Varying a minibinder against Lsr2

The binder covers a surface of the actinomycete protein Lsr2 where a helix lies alongside strands and loops. The target helix presents L43, A46, L47 and F50, the strands add F24, L26 and Y31, and acidic residues such as D12, D27, D34 and E42 border this largely hydrophobic patch.

Target sequence: MAQKVTVSLVDDLDGGQADETVDFALDGVSYQIDLSNENATELREALSSFLSSARRAGGRKKPGPKAGSSRSTSGPTSADREQNQAIREWARKRGLKVSDRGRIPADIVDQYHKAH

Starting binder: SPYEERAMATLIARFIIELAKAKSIEEARRIYRRFLREVRRRLSPENAREAERIARDFYIMKVRKLIERAQ

Predicted structure:
Amino acid sequence: MAQKVTVSLVDDLDGGQADETVDFALDGVSYQIDLSNENATELREALSSFLSSARRAGGRKKPGPKAGSSRSTSGPTSADREQNQAIREWARKRGLKVSDRGRIPADIVDQYHKAH
Amino acid sequence: SPYEERAMATLIARFIIELAKAKSIEEARRIYRRFLREVRRRLSPENAREAERIARDFYIMKVRKLIERAQ
């Protein structure tokens, strides 16, 4: 009597059948996730949309003497710091509670962007 | 732990996919808050802080992009 053994990957997002394993890394930490072709495509497209934004943010000539690795090493930190400072100052003028350091509540970020 | 790392990868991937599809700041905020609840519930404090750092950067990029598109 023949025995048939079938091995199938389970999609980590929805529990359905996975078709591939996708590798990605963030800040030097690697992740693996098993996904259907549809979900793998969605993940890759989502990442691409954010990569395009990051590329646009570093699109000015960053190799100058000051840049010192403008992509992931220094650029986002400076721009994020300035934006966060502006959000905190705006929030304080409106009487909203916001710390001088750490996270800005997403609620406050949302209100800032609606006013601007 | 290997189980926690897989959970972290799953939560991050779902967040990125959902966030990319968000069409309003209100929707993006709901996705972000759901993610924060899940990582705090399912991950160690150390892994939750790392996941939160990652998510905050994506959230801010997305909100900025939504505002630029509205103009």
């Amino acid at each position: 009597m023949a025995q048939k053994v079938t091995v199938s990957l389970v999609d980590d997002l929805d529990g359905g059948q996975a078709d591939e394993t996708v590798d990605f890394a963030l800040d030097g930490v690697s992740y693996q996730i098993d996904l259907s072709n549809e979900n793998a495509t969605e993940l890759r497209e989502a990442l691409s949309s954010f990569l395009s934004s990051a590329r646009r943010a570093g699109g000015r000539k960053k190799p100058g003497p000051k840049a010192g690795s403008s992509r992931s090493t220094s650029g986002p930190t400076s721009a994020d710091r300035e934006q966060n400072q502006a959000i905190r100052e705006w929030a304080r003028k409106r009487g909203l509670k916001v710390s001088d350091r750490g996270r800005i509540p997403a609620d406050i970020v949302d209100q800032y962007h609606k006013a601007h | 732990s290997p189980y926690e790392e897989r959970a972290m990868a799953t939560l991050i991937a779902r967040f990125i996919i959902e966030l990319a599809k968000a069409k309003s700041i209100e929707e993006a905020r709901r996705i972000y808050r759901r993610f924060l609840r899940e990582v705090r519930r399912r991950l160690s404090p150390e892994n939750a802080r790392e996941a939160e750092r990652i998510a905050r950067d994506f959230y801010i990029m997305k909100v900025r992009k939504l505002i630029e598109r509205a103009q």

The binder has 71 residues and meets the target mainly through its first and third helices. Each variant is compared with the parent sequence, meaning the best design up to that point, and every swap is made in the binder. All structures and binding effects here are computed, not measured, and may be mistaken.

Variant 1. K65R, in helix 3, is predicted to be neutral. The lysine hydrogen-bonds to the backbone of target S49. Arginine keeps that bond, adds another to the backbone of target F50 and rests against its ring, yet these extra contacts bring no clear gain. The parent sequence stays.

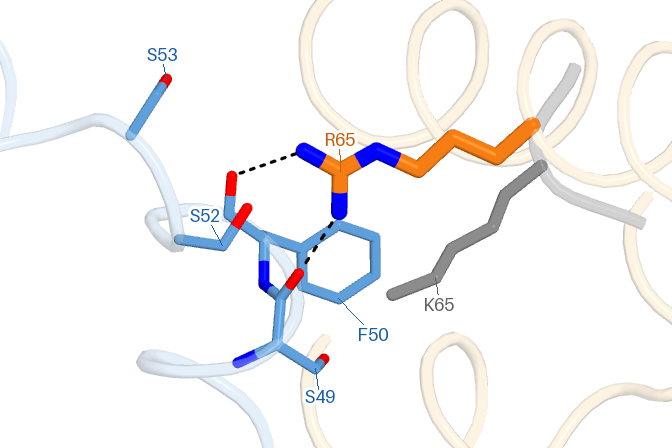
K65R beside target S49, F50, S52 and S53, with the old side chain gray, the new one orange and target residues blue. The close-ups each come from a single predicted structure, whose polar contacts are dashed; the discussion ignores those that don't recur across predictions.

Variant 2. E4A with F15Y is superior by the score. Neither position 4, in the N-terminal loop, nor position 15, in helix 1, holds a steady target contact before or after. The binder does shift on the target, but the contacts do not explain the gain or assign it to either swap. Both enter the parent sequence.

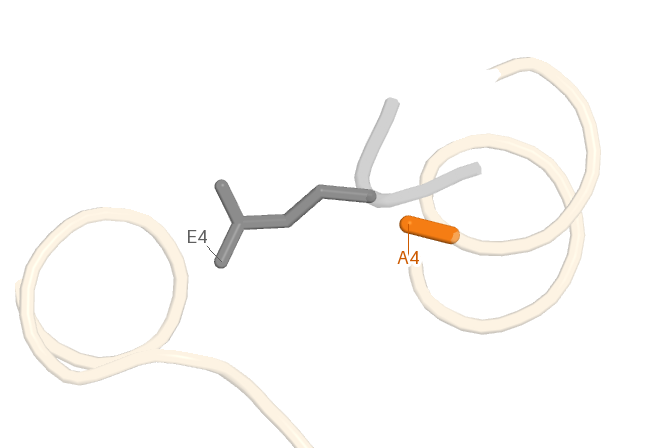
E4A, with no target residue near enough to draw.

Variant 3. A13I is predicted to weaken binding greatly. The alanine, in helix 1, sits against target L43. Isoleucine also reaches target L13, F24 and I33, but the binder moves and its I16 loses target A46. The likely reading is that a branched side chain is too bulky here and displaces the helix, so touching more residues need not mean fitting better.

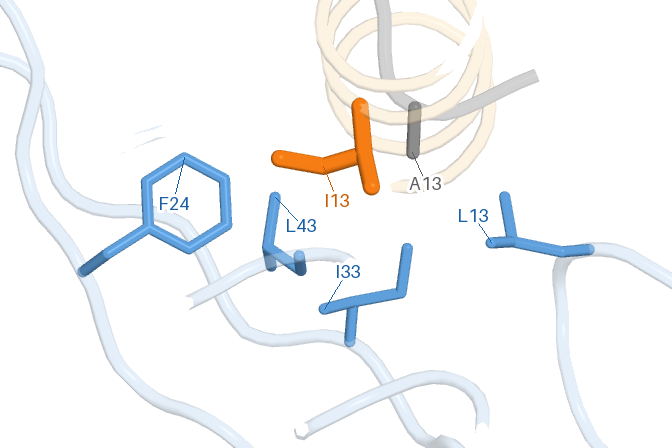
A13I among target L13, F24, I33 and L43.

Variant 4. Pairing I16W with L19W in helix 1 gives a design inferior by the score. I16 lies against target A46, L47 and F50, whereas W16 contacts F24, L43 and L47. Position 19 stays on target F50. As the binder repositions, its A20 leaves that ring and its K21 stops packing against target E42. Two large indole rings may overfill this face, though their effects cannot be separated.

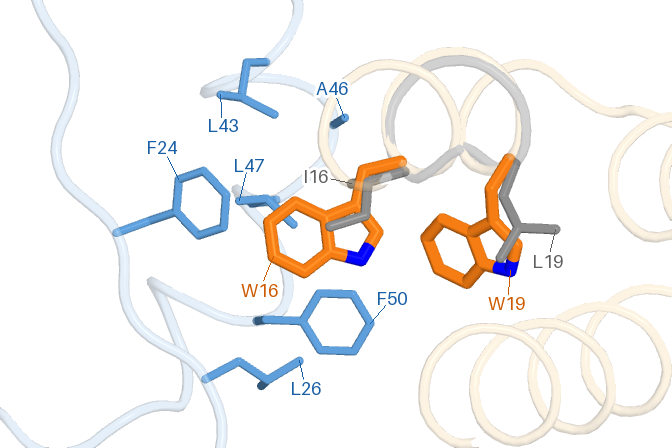
I16W and L19W with target F24, L26, L43, A46, L47 and F50.

Variant 5. K65M is predicted to strengthen binding. Methionine trades the hydrogen bond to target S49 for packing against target F50 and S53. In the shifted complex, binder Y3 gains a hydrogen bond and packing with target D23, while binder K21 loses its packing on E42. Since arginine also reached F50 without benefit, an uncharged side chain may be what suits this edge of the hydrophobic patch. M65 is carried forward.

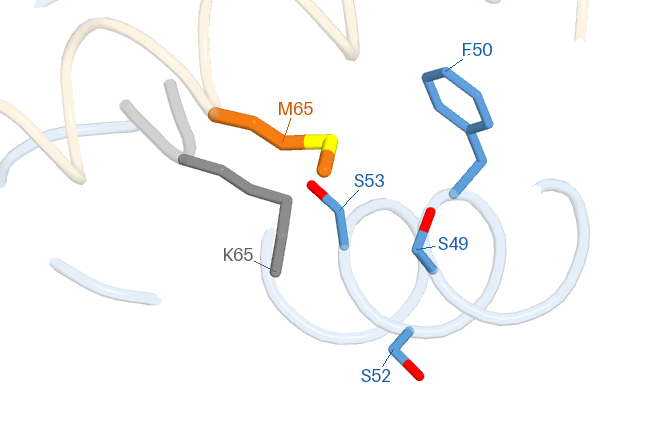
K65M next to target S49, F50, S52 and S53.

Variant 6. The prediction for Y3M is deleterious. The loop tyrosine hydrogen-bonds to target D23 and lies across D23, S30, Y31 and Q32, while methionine finds no lasting contact. Binder A4, which in the current parent sequence makes a backbone hydrogen bond with target S30 and touches Y31, loses both interactions. A new salt bridge from binder R53 to target D27 does not compensate. The ring and hydroxyl of Y3 appear to fasten the loop to the target's strands.

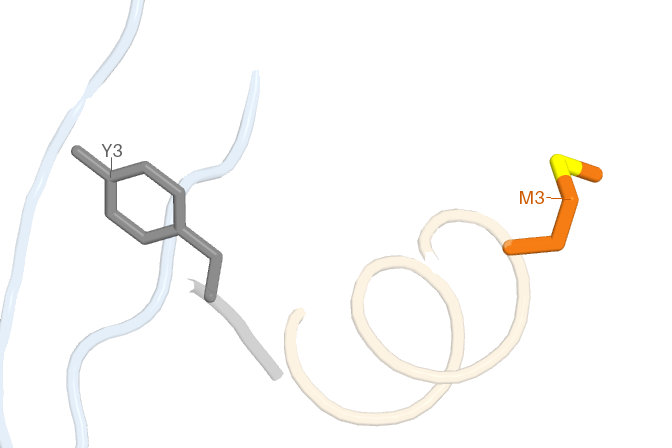
Y3M, with the old binder laid onto the new pose and no target residue close enough to draw.

Variant 7. A9G with R64F is predicted to weaken binding. In helix 1, alanine rests on target Y31, but glycine only grazes F24, Y31 and I33. In helix 3, R64 skims target A57, and phenylalanine instead meets target E89, outside the main patch. The binder shifts, its R53 pairs with target D27, and its Y3 loses the bond to D23. Glycine removes a packing methyl and tends to destabilize helices, but either swap could be responsible.

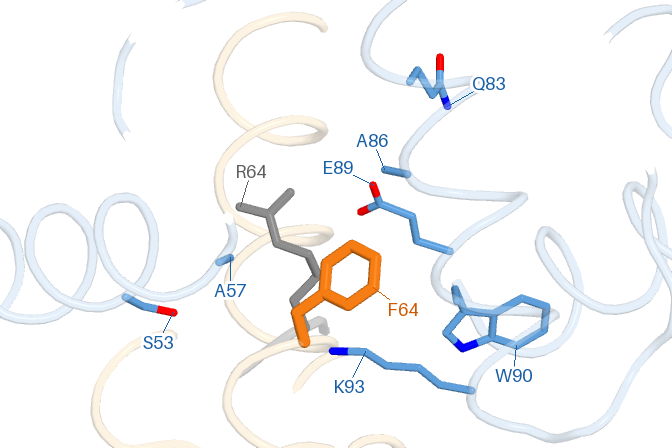
R64F with target residues including S53, A57, E89 and W90.

Variant 8. L19F combined with Y32H is inferior by the score. Phenylalanine contacts target F50 just as leucine does, and position 32, in helix 2, has no steady target contact in either form. The binder settles differently, bringing its I12 onto target F24 but taking its Y3 off D23. That loss may matter, although the local contacts do not reveal which swap causes it.

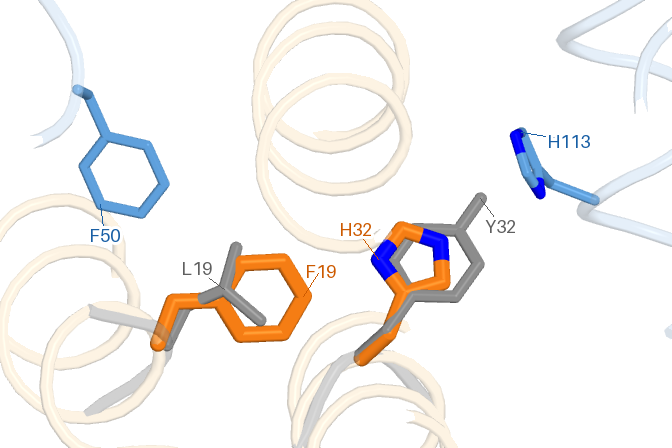
L19F and Y32H with target F50 and H113, the old binder laid onto the new pose.

Variant 9. A4M is predicted to be deleterious. Alanine bonds backbone to backbone with target S30 and touches Y31, and methionine maintains neither contact. The binder moves, and its neighboring Y3 lets go of target D23 and S30. A small side chain probably allows the loop to lie close enough for the two backbones to pair.

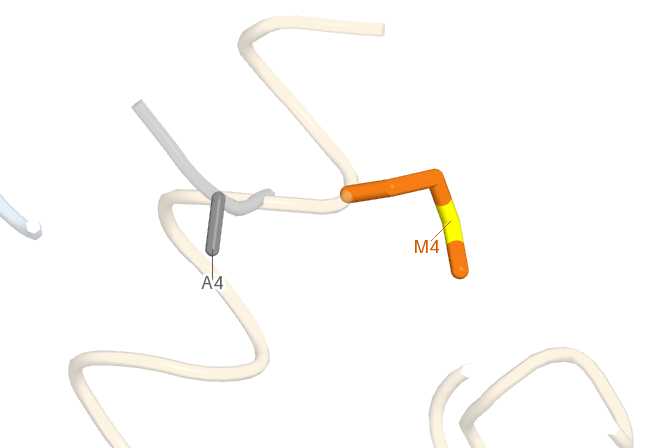
A4M, with the old binder laid onto the new pose and no target residue within drawing range.

Variant 10. I12V with I25Q leaves the score essentially unchanged. Valine, one carbon shorter than isoleucine, still reaches target Y31 from helix 1, and position 25 in helix 2 makes no steady target contact either way. A close approach between two acids, binder E50 and target D27, disappears without evident benefit. Neither swap is kept.

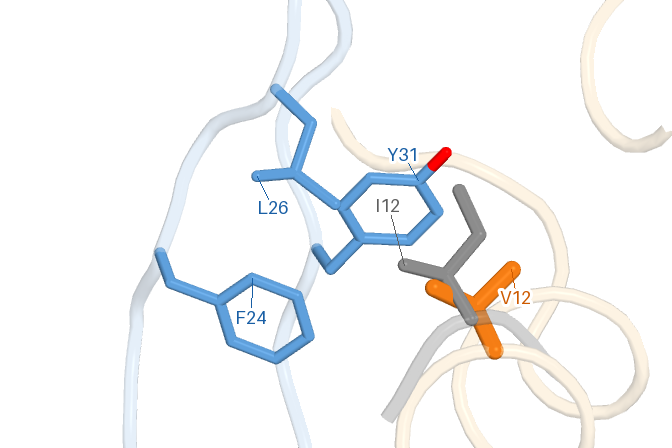
I12V near target F24, L26 and Y31.

Variant 11. Together, A9L and I17V are predicted to weaken binding sharply. Both helix 1 positions keep their partners, target Y31 for position 9 and target E42 and L43 for position 17. The binder nevertheless shifts, and its Y3 loses D23 and Y31, although its R53 gains a salt bridge to D27. Leucine may need more room than position 9 offers, but the shorter valine could also contribute.

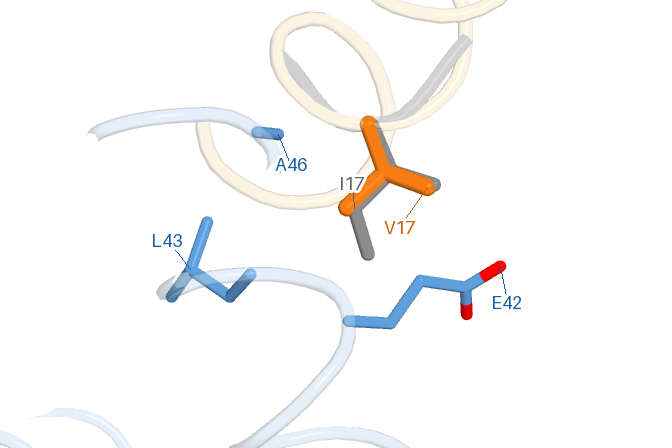
I17V with target E42, L43 and A46, the old binder laid onto the new pose.

Variant 12. A9W alone is far inferior by the score. Tryptophan adds target V29 to the Y31 contact that alanine makes, but the binder is displaced and its Y3 comes away from target D23 and S30. This single swap supports the inference that bulk at position 9 disturbs the seating of helix 1 and the loop before it.

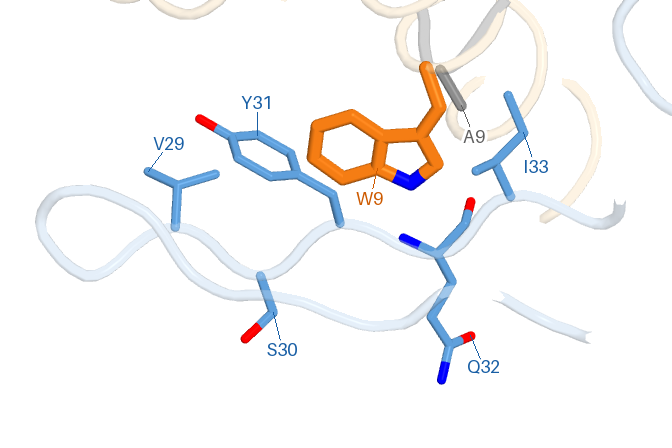
A9W along target V29 to I33, with the old binder laid onto the new pose.

Variant 13. R64S with M65Y is predicted to be neutral. Serine gives up arginine's marginal contact with target A57. Tyrosine only brushes target S53, where methionine packs against both F50 and S53. Methionine's particular contacts therefore seem dispensable, at least alongside S64, and the result fits a preference for an uncharged residue at 65. The parent sequence is unchanged.

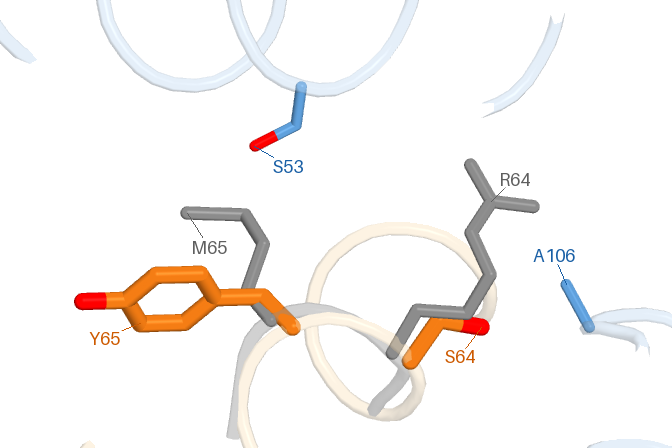
R64S and M65Y with target S53 and A106, the old binder laid onto the new pose.

Variant 14. A4W with T10K is predicted to be strongly deleterious. Tryptophan lies against target V29 and Y31 but lacks alanine's backbone bond to S30, and binder Y3 loses D23 and Y31. In helix 1, lysine keeps threonine's contact with target D12 and adds a salt bridge to it. The loop damage resembles that from A4M, which points toward the tryptophan, though T10K is not tested alone.

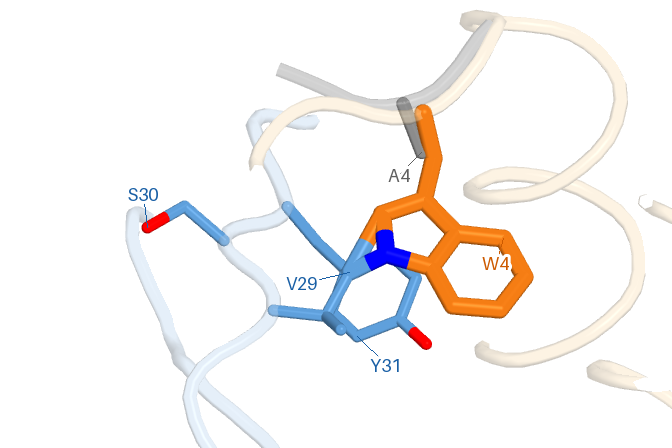
A4W beside target V29, S30 and Y31, with the old binder laid onto the new pose.

Variant 15. M8E with F58Y is predicted to strengthen binding. Glutamate in helix 1 retains methionine's packing on target Y31 and adds a hydrogen bond to it. In helix 3, tyrosine keeps target L26 and F50 while exchanging L47 for P65. The binder readjusts so that its I12, I16 and I54 gain target F24, L26 and V29 respectively, and its E50 no longer crowds D27. The new bond and wider hydrophobic contact could both help, and the two swaps join the parent sequence together.

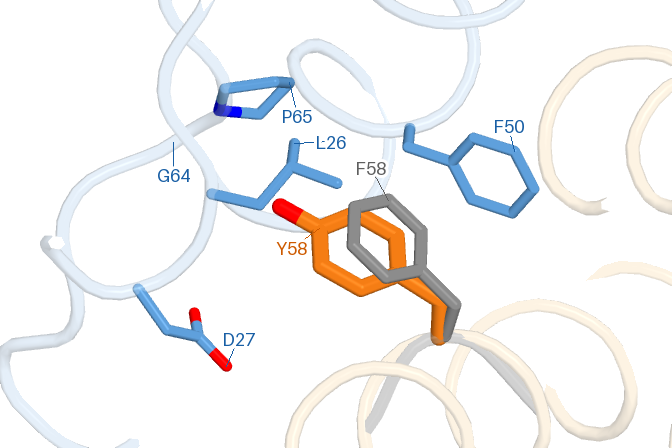
F58Y with target L26, D27, F50, G64 and P65, the old binder laid onto the new pose.

Variant 16. By the score, S1D with E8T is inferior. Position 1 has no steady target contact as serine or aspartate. Threonine still touches target Y31 but loses glutamate's hydrogen bond, and as the binder shifts, its Y3 loses the bond to target D23. Threonine may be too short to reach the Y31 hydroxyl, though an effect of the new terminal charge is not excluded.

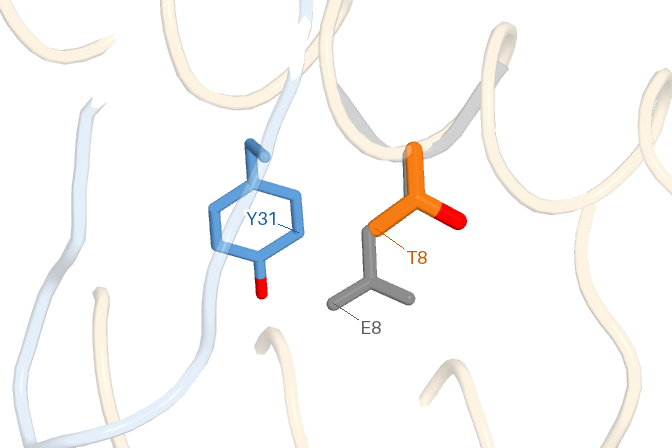
E8T against target Y31, with the old binder laid onto the new pose.

Variant 17. P2Q with K21M makes little difference to predicted binding. Proline and glutamine both just skim target S30. In helix 1, lysine packs against target E42 and forms a salt bridge with it, whereas methionine hardly reaches it. The salt bridge thus appears inessential in this pairing. The parent sequence is retained.

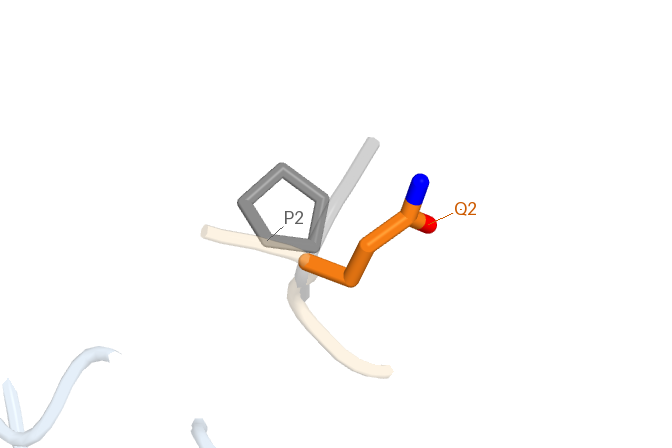
P2Q, with the old binder laid onto the new pose and no target residue near enough to show.

Variant 18. K21L is predicted to be severely deleterious. Leucine cannot make lysine's salt bridge to target E42, but the complex is modelled too uncertainly for its new contacts to be read. Because the methionine variant also lacks that bridge and fares about as well as the parent sequence, the lost charge is not a sufficient explanation, and the cause remains unclear.

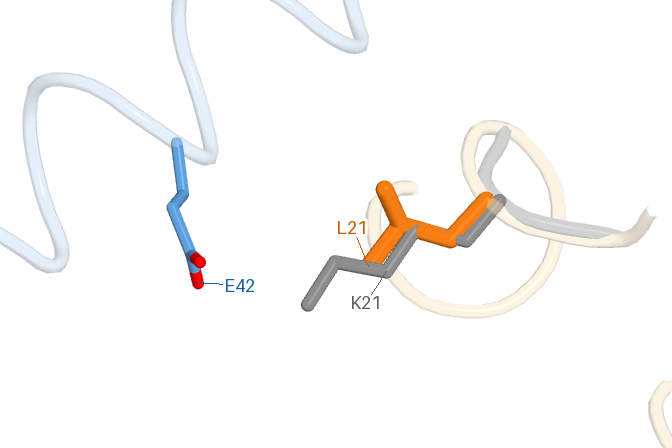
K21L near target E42, with the variant laid onto the earlier design's pose.

Variant 19. Y58P is predicted to be neutral. Proline keeps target F50 but gives up tyrosine's contacts with L26 and P65. The binder shifts, with its M61 gaining target A54 and its I54 losing Y31. Proline usually disrupts helices, so this tolerance is surprising and the contacts do not account for it. It also cautions against crediting Y58 for the earlier gain. Tyrosine stays in the parent sequence.

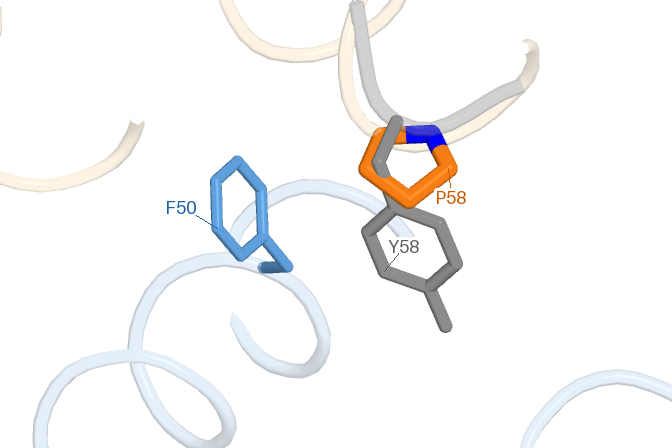
Y58P beside target F50, with the old binder laid onto the new pose.

The best design overall is variant 15, which carries E4A, M8E, F15Y, F58Y and K65M. It is far superior to the starting binder by the score, and its interface is predicted with confidence.

Final binder: SPYAERAEATLIARYIIELAKAKSIEEARRIYRRFLREVRRRLSPENAREAERIARDYYIMKVRMLIERAQ

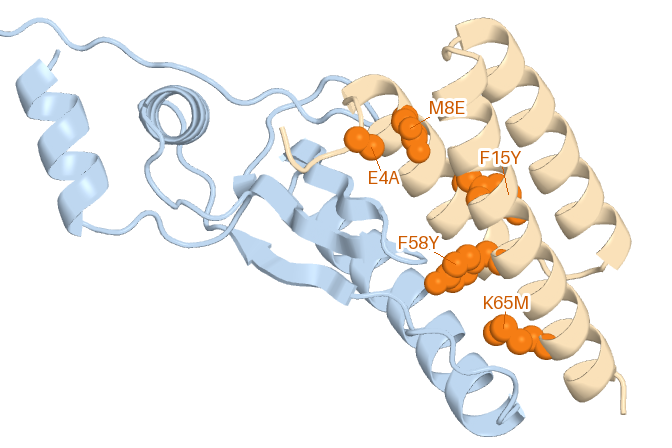
The whole final complex, with the target pale blue, the binder pale orange and side chains that differ from the start as orange spheres.

Against this surface, the predictions favor a closely seated first helix. Binder I12, I16, I17, L19 and A20 cover target F24, L26, Y31, L43, A46, L47 and F50, while alanines at binder positions 9 and 13 appear to permit the close approach. From helix 3, binder I54, Y58, M61 and M65 extend the cover over target L26, V29 and F50. An uncharged residue is favored at 65, and position 58 seems more permissive.

At the target's strands, the predictions favor tyrosine at binder position 3 to bond with D23, a small residue at 4 to pair with the S30 backbone and, less certainly, glutamate at 8 to bond with Y31. Binder R6 and K21 meet the acidic rim, at target D12 and D34 and at E42 respectively, although R6 is never varied and the K21 salt bridge may be optional.

The predictions disfavor bulk at binder positions 4, 9 and 13, paired tryptophans at 16 and 19, and leucine at 21. Swaps that pull binder Y3 away from target D23 consistently accompany weaker predicted binding, even when they add a salt bridge or hydrophobic contact elsewhere.